# Editing a nanobody against an ArpU family regulator

The target was an ArpU family phage packaging/lysis transcriptional regulator from Facklamia hominis.

Target sequence: MVFEDKELNYKKTKRNVERAINQYYKSLTRIATSHQPKITQSFSLSMSAPTGAFYSKTENAALSLMDSDDLAYVQKIANVVNSLNDEYREVIIESYFKKIPNDLLADKIGVSVSTLLIKKRECLELFAYGLDIDEYE

The site was a mostly helical surface, with hydrophobic side chains among polar and charged ones. All structures and binding outcomes here were computed, not measured.

Starting nanobody: QVQLVESGGGLVQPGGSLRLSCVDSRSISGYENMNWYRQAPGKERELVAALTLEGSTNYADSVKGRFTISRDNAKNTVYLQMRDLKPEDTAVYYCNLEGFFESSDDPWGQGTQVTVSS

Here is the predicted structure of the unmutated complex.
Amino acid sequence: MVFEDKELNYKKTKRNVERAINQYYKSLTRIATSHQPKITQSFSLSMSAPTGAFYSKTENAALSLMDSDDLAYVQKIANVVNSLNDEYREVIIESYFKKIPNDLLADKIGVSVSTLLIKKRECLELFAYGLDIDEYE
Amino acid sequence: QVQLVESGGGLVQPGGSLRLSCVDSRSISGYENMNWYRQAPGKERELVAALTLEGSTNYADSVKGRFTISRDNAKNTVYLQMRDLKPEDTAVYYCNLEGFFESSDDPWGQGTQVTVSS
């Protein structure tokens, strides 16, 4: 899909999408681990034998804030995925998020691999546009 | 394909306790909501407990103070600790995981029977 005078740079756009998806999984991991913070705060221990309460509060507040930023990012990704029609949503999820091999996904959705490759490019471009990470020559 | 396996059900006397487990073959850290539902014979399936990725919980009024939902990310397991069980808690209990993406494939388990009878 081309929305400007210049042609879409597919290779750069795909790389931007892959980075966005990698960041999505990193954000999920940080959210999930914030409820069981791995407190390996040697700085906190060395500082705070009697006064650790202050440092612990500040660190907990910072972790809570980072959860909020990560959750906002996860929700942003999900909002764009959920804005796609059912077919494109299945293709972007199965191919780019889950990385299901093309032959298996083509079989699952009942199309040829060549048809799947067309659908993958179309949904990639829409997803990239929705995130404002599409790139042009 | 995600497969959920519930366990921990059984026959228990009123006032007793059970802990239900729901194990996912994939990581549970990718789901927005982790839910327990139950369905008694002849009734509609009802939400019993929910846990968000951020750790917020919600319970049906009929189980508040008696049931606790929790998770262990390292074991990919969601738990429902049931205490002070009553005959009206008798049902098949189902685990359900809801992702951030809209999908018809939010996985359900096959269920585990809980029977509270003297």
């Amino acid at each position: 899909m081309v929305f400007e005078d210049k042609e879409l740079n597919y290779k750069k756009t795909k790389r931007n999408v892959e980075r966005a998806i990698n960041q999505y999984y990193k954000s999920l991991t940080r959210i999930a681990t914030s409820h069981q913070p791995k407190i390996t705060q040697s700085f906190s221990l060395s500082m705070s034998a009697p006064t650790g309460a202050f440092y612990s509060k500040t660190e907990n507040a910072a972790l809570s804030l980072m959860d909020s930023d990560d959750l906002a990012y996860v929700q942003k990704i999900a909002n764009v995925v959920n804005s796609l029609n059912d077919e494109y949503r299945e293709v972007i999820i199965e191919s780019y998020f889950k990385k299901i091999p093309n032959d298996l996904l083509a079989d699952k959705i009942g199309v040829s691999v060549s048809t799947l490759l067309i659908k993958k490019r179309e949904c990639l471009e829409l997803f990239a546009y929705g995130l404002d990470i599409d790139e042009y020559e | 394909q995600v497969q959920l396996v519930e366990s921990g059900g059984g026959l228990v006397q009123p006032g007793g306790s059970l802990r239900l487990s729901c194990v996912d073959s994939r990581s549970i850290s990718g789901y927005e909501n982790m839910n327990w539902y139950r369905q008694a014979p002849g009734k509609e399936r009802e939400l019993v407990a929910a846990l968000t990725l951020e750790g917020s919980t919600n319970y049906a009024d009929s189980v508040k103070g008696r049931f606790t939902i929790s998770r262990d990310n390292a074991k990919n397991t969601v738990y429902l600790q049931m205490r002070d069980l009553k005959p009206e808690d008798t049902a098949v209990y189902y685990c359900n995981l809801e992702g951030f993406f809209e999908s018809s494939d939010d996985p359900w388990g096959q269920g585990t029977q809980v029977t509270v009878s003297s």

Numbering is sequential along each chain. The starting nanobody, which met the target mainly through CDR2 and CDR3, served as the current lead until a variant outranked it.

## Trial 1: R26V, S29A, L53N, G55E

Binder Leu53 rested on target Ile31 and Ala32, Arg26 and Ser29 grazed the target, and Gly55 made no steady contact. With these edits installed, the nanobody was predicted to be an inferior binder, and they were dropped. Binder Ala29 gained packing against target Ala32, but Asn53 only brushed target Ile31, plausibly because an amide suits that hydrophobic patch poorly.

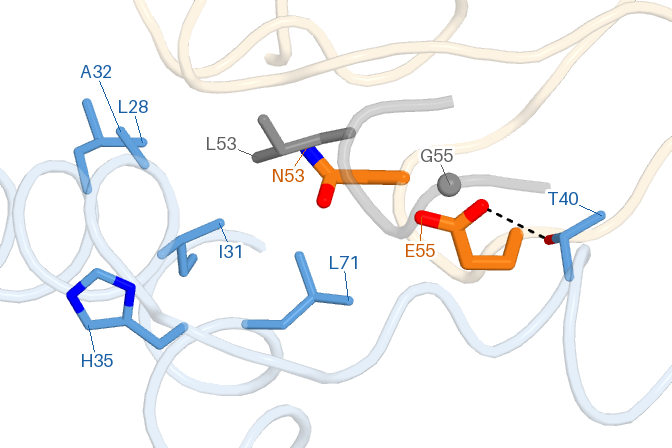
L53N and G55E near target Ile31, Ala32 and Thr40, with old side chains gray, new ones orange and target residues blue. In every panel, a dashed line is a polar contact in that particular model; the discussion ignores those that don't recur across predictions.

## Trial 2: G30L, F101L

Binder Gly30 skimmed target Leu28, while Phe101 sat among target Tyr24, Ala78, Val81, Ile93 and Phe97. The predicted effect on binding was favorable, and this variant became the current lead. Leu101 kept the same partners, and Leu30 reached target Tyr25. In the shifted pose, binder Leu53 met target Leu28, and binder Asp105 formed a salt bridge with target Lys108 while nearing like-charged Glu94. Added hydrophobic packing may have helped, though neither edit was tested alone.

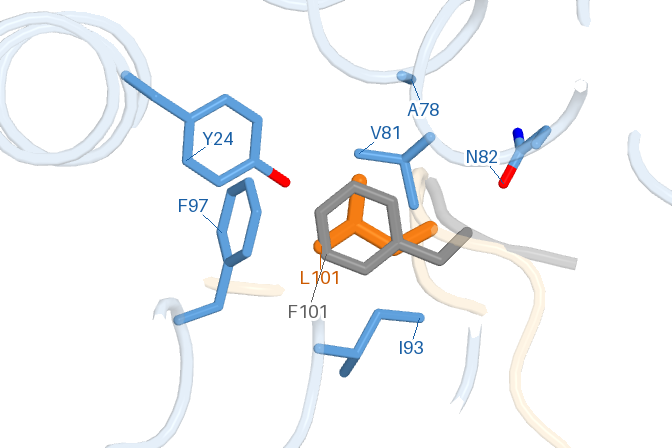
F101L among target Tyr24, Val81 and Phe97, with the old binder laid onto the new pose.

## Trial 3: L30N, N33D, S56V, E98F

Of these binder residues, only Leu30 had a steady partner, target Tyr25. Binding was expected to be far weaker than the current lead's. No reliable pose emerged, leaving the cause unclear.

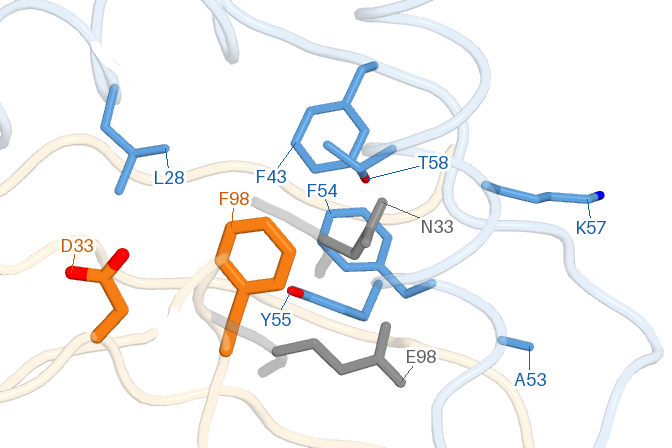
E98F and N33D with target Leu28, Phe43 and Phe54.

## Trial 4: Y59F, F100L

Binder Phe100 lay against target Leu28, Leu71 and Val74; Tyr59 had no steady contact. The computed call put binding sharply down. Leu100 kept its backbone hydrogen bond to target Asn82 but packed only against Val74, suggesting that leucine was too small to span the patch.

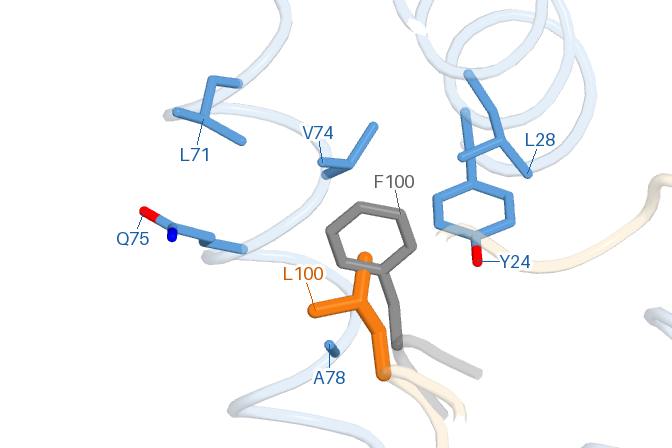
F100L beside target Leu28, Leu71 and Val74.

## Trial 5: L30G, S56N

Binder Leu30 leaned on target Tyr25, while Ser56 had no steady partner. Predicted affinity was flagged as lower. Gly30 merely grazed target Leu28 and Asn56 gained nothing, so lost packing at position 30 was the likelier cause.

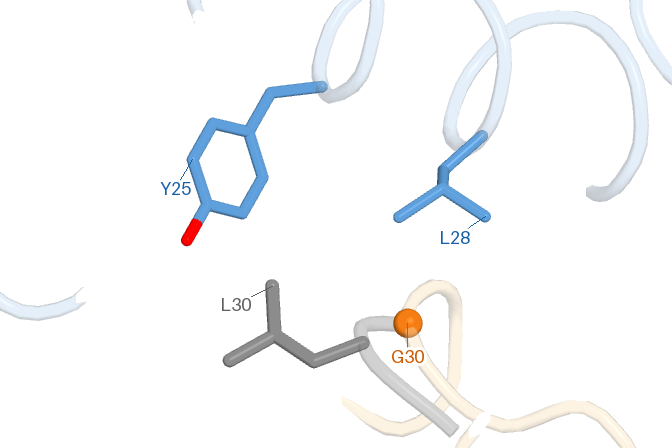
L30G beside target Tyr25 and Leu28.

## Trial 6: L30E, L53M, N58D, L101F

Binder Leu30 touched target Tyr25, Leu53 covered target Leu28, Ile31 and Ala32, and Leu101 occupied the pocket around target Val81; Asn58 had no steady contact. With these edits, the model predicted an inferior binder. Phe101 kept the pocket contacts, but Glu30 made only glancing ones and Met53 held only target Ile31. Thinner packing at positions 30 and 53 probably contributed.

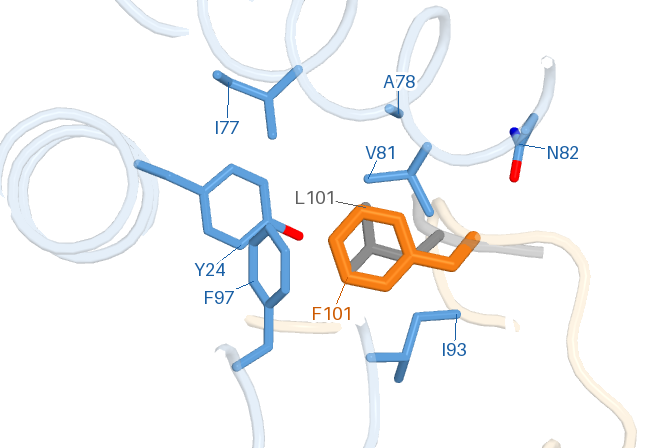
L101F among target Tyr24, Val81, Ile93 and Phe97.

## Trial 7: R26W, L53A, G55K, F100W

Binder Arg26 lay near like-charged target Lys98, Leu53 and Phe100 shared target Leu28, and Gly55 lacked a partner. The modelled effect on binding was strongly unfavorable. Without a dependable pose, no single edit could be blamed.

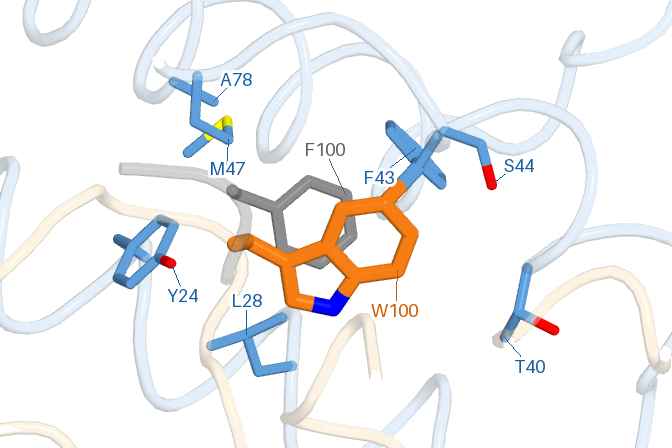
F100W with target Tyr24, Leu28 and Phe43.

## Trial 8: L53G, Y59F

Binder Leu53 covered target Leu28, Ile31 and Ala32; Tyr59 made no lasting contact. Expected binding fell far below the current lead's. Gly53 held none of those partners, and binder Arg71 lost its hydrogen bond to the backbone of target Ala32. Removing the leucine side chain likely loosened this edge of the interface.

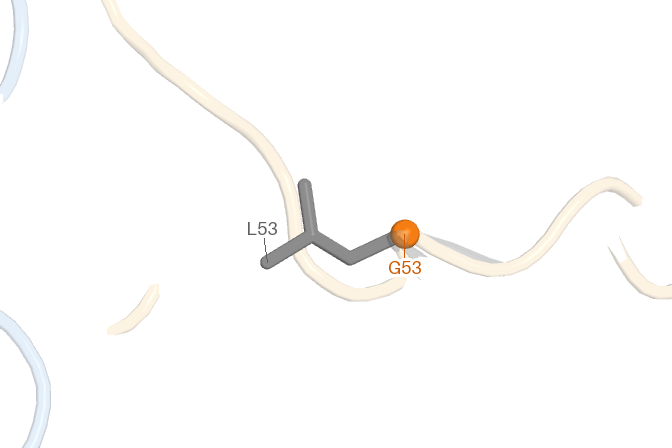
L53G, with the old binder laid onto the new pose and no target residue close enough to draw.

## Trial 9: E32K, S103A

Binder Glu32 brushed target Gln75, and Ser103 brushed target Ile93 and Lys98. The prediction called binding about flat, so the current lead stayed. Binder Lys32 had no steady contact and Ala103 still grazed target Ile93, suggesting that these fringe contacts mattered little.

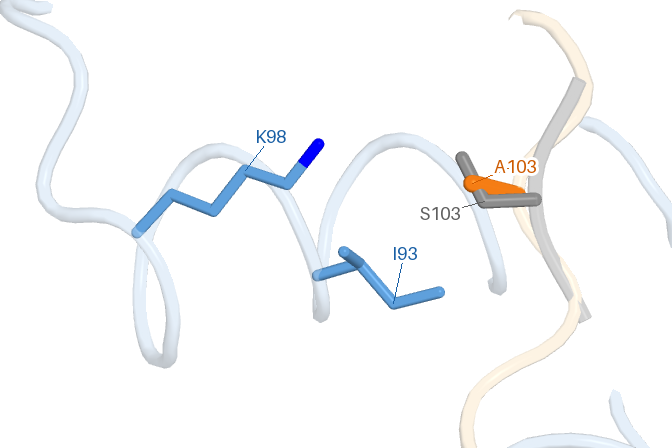
S103A near target Ile93 and Lys98.

## Trial 10: L30S, G55Q, E98Q, D105N

Binder Leu30 met target Tyr25, and Asp105 bridged target Lys98 and Lys108; binder Gly55 and Glu98 lacked steady partners. Computed affinity was marked down. Ser30 and Gln55 touched the target only lightly, and neutral Asn105 lost the salt bridges. Lost packing, lost charge pairing or both could have been responsible.

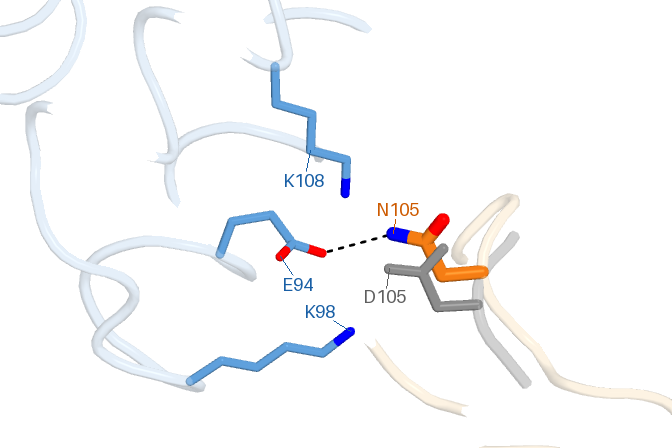
D105N near target Glu94, Lys98 and Lys108.

## Trial 11: F100W, E102R

Binder Phe100 spanned target Leu28, Leu71 and Val74, while Glu102 made backbone hydrogen bonds to target Asn82 and Arg89. With both edits installed, the nanobody was predicted to bind less well. The new residues kept those contacts, but binder Asp105 lost its salt bridge to target Lys98. The bulkier tryptophan may have nudged the loop, though the contacts left this uncertain.

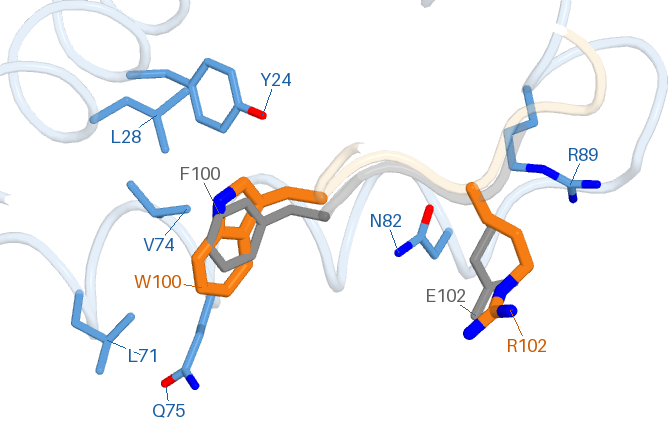
F100W and E102R with target Leu28, Val74, Asn82 and Arg89.

## Trial 12: S29N, E54L, F100G, S103K

Binder Glu54 and Phe100 both pressed against target Leu71, while Ser29 and Ser103 made light contacts. The predicted effect on binding was heavily unfavorable. The variant could not be placed with confidence; losing the aromatic ring at position 100 was one plausible reason.

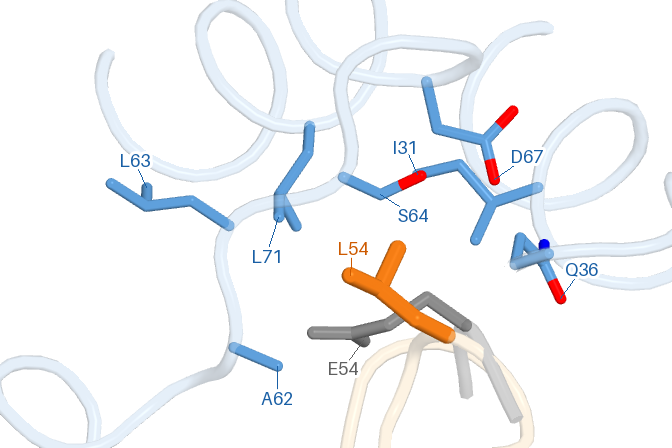
E54L near target Ile31 and Leu71, with the variant laid onto the earlier pose.

## Trial 13: N33I, L53G, E98M, L101G

Binder Leu53 and Leu101 held the hydrophobic patches around target Ile31 and Val81, respectively; binder Asn33 and Glu98 had no steady contacts. Binding was expected to be much weaker than the current lead's. No trustworthy pose resulted, perhaps because two packing side chains vanished together.

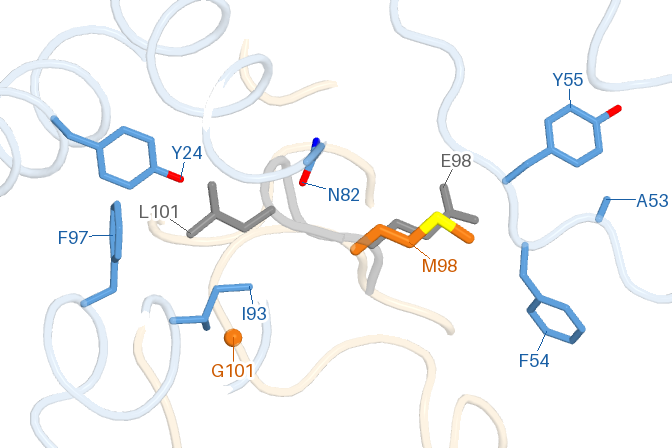
L101G and E98M with target Tyr24, Phe54 and Phe97, the variant laid onto the earlier pose.

## Trial 14: L30Q, E32S, L101I, E102L

Binder Leu30 touched target Tyr25, Glu32 grazed target Gln75, Leu101 sat in its pocket, and Glu102 engaged target Asn82 and Arg89. The computed call had binding steeply down. The pose was too uncertain for contacts to explain why.

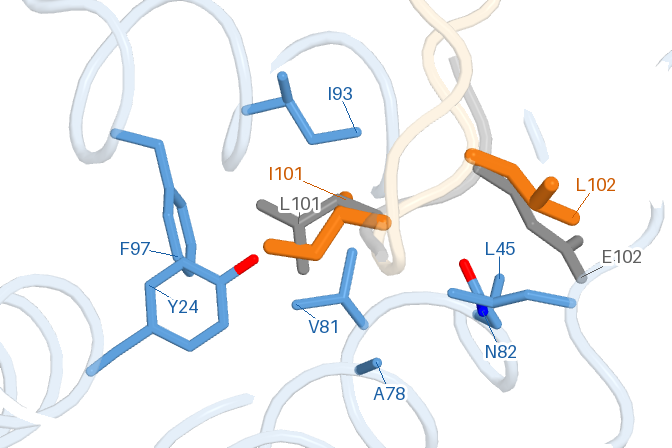
L101I and E102L with target Tyr24, Val81 and Asn82.

## Trial 15: S29G, L30F, F100Y, E102R

Binder Ser29 skimmed target Leu28 and Ala32, Leu30 met target Tyr25, Phe100 covered the patch around target Val74, and Glu102 engaged target Asn82 and Arg89. Predicted affinity was flagged as higher, and the variant became the current lead.

Gly29 made no steady contact, but Phe30 lay across target Leu28, Thr29 and Ala32. Tyr100 kept its predecessor's contacts and added target Gln75, while Arg102 preserved the backbone hydrogen bonds. Binder Arg26 no longer sat close to like-charged target Lys98. Broader aromatic packing was a plausible explanation, although no edit was isolated.

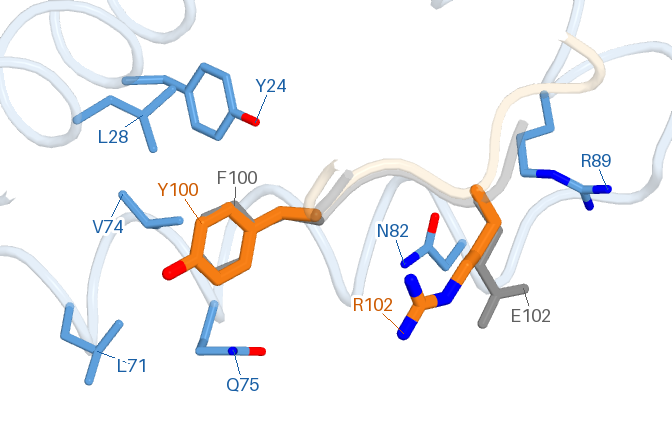
F100Y and E102R with target Leu71, Gln75, Asn82 and Arg89.

## Trial 16: F30L, E54A, S56I, R102K

Binder Phe30 covered target Leu28, Thr29 and Ala32, Glu54 brushed target Ile31 and Leu71, and Arg102 engaged target Asn82 and Arg89; Ser56 had no partner. With these edits, the nanobody was modelled as a poorer binder. Lys102 retained the arginine's contacts, but Leu30 missed target Ala32, hinting that the ring's reach had been useful.

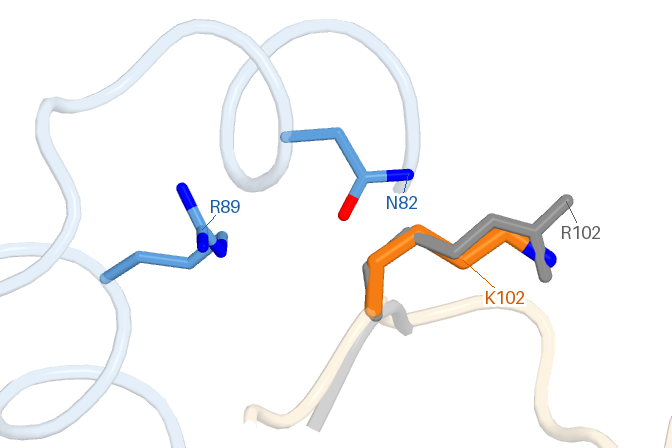
R102K beside target Asn82 and Arg89.

## Trial 17: L53W, E54Y

Binder Leu53 rested on target Ile31 and Ala32, and Glu54 grazed target Ile31 and Leu71. The computed effect on binding was very unfavorable. In a different pose, Trp53 met target Leu28 and Ala32, and Tyr54 met target Ala32 and His35. Two adjacent aromatics were probably too bulky for the earlier arrangement.

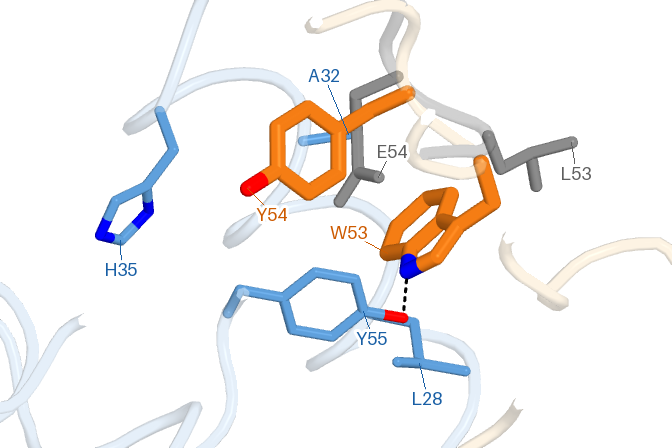
E54Y and L53W near target Leu28, Ala32 and His35, with the old binder laid onto the new pose.

## The final design

The best design came from trial 15 and carried S29G, G30F, F100Y, F101L and E102R relative to the start. It ranked far above the start in predicted binding, with a confidently modelled interface.

Final sequence: QVQLVESGGGLVQPGGSLRLSCVDSRSIGFYENMNWYRQAPGKERELVAALTLEGSTNYADSVKGRFTISRDNAKNTVYLQMRDLKPEDTAVYYCNLEGYLRSSDDPWGQGTQVTVSS

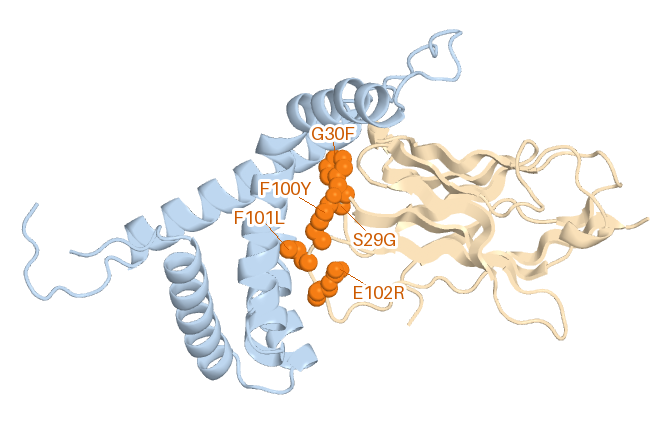
The final complex, with the target pale blue, the binder pale orange and changed side chains as orange spheres.

## What this target wants from a binder

The predictions favored hydrophobic packing from all three binder loops: phenylalanine at position 30 over target Leu28, Thr29 and Ala32; leucine at 53 against target Ile31 and Ala32; tyrosine or phenylalanine at 100 across target Leu28, Leu71 and Val74; and leucine at 101 in the pocket around target Val81, where phenylalanine made the same contacts.

The favored design also had polar links. Binder Asp105 paired with target Lys98 and Lys108, and framework Arg71 bonded to the backbone of target Ala32. Binder position 102 made backbone hydrogen bonds to target Asn82 and Arg89 whether it held glutamate, arginine or lysine.

The predictions disfavored variants with glycine or polar residues at binder position 30, any tested replacement for Leu53, leucine, glycine or tryptophan at 100, glycine or isoleucine at 101, or asparagine at 105. Because every trial combined edits, these position-by-position preferences remain inferences.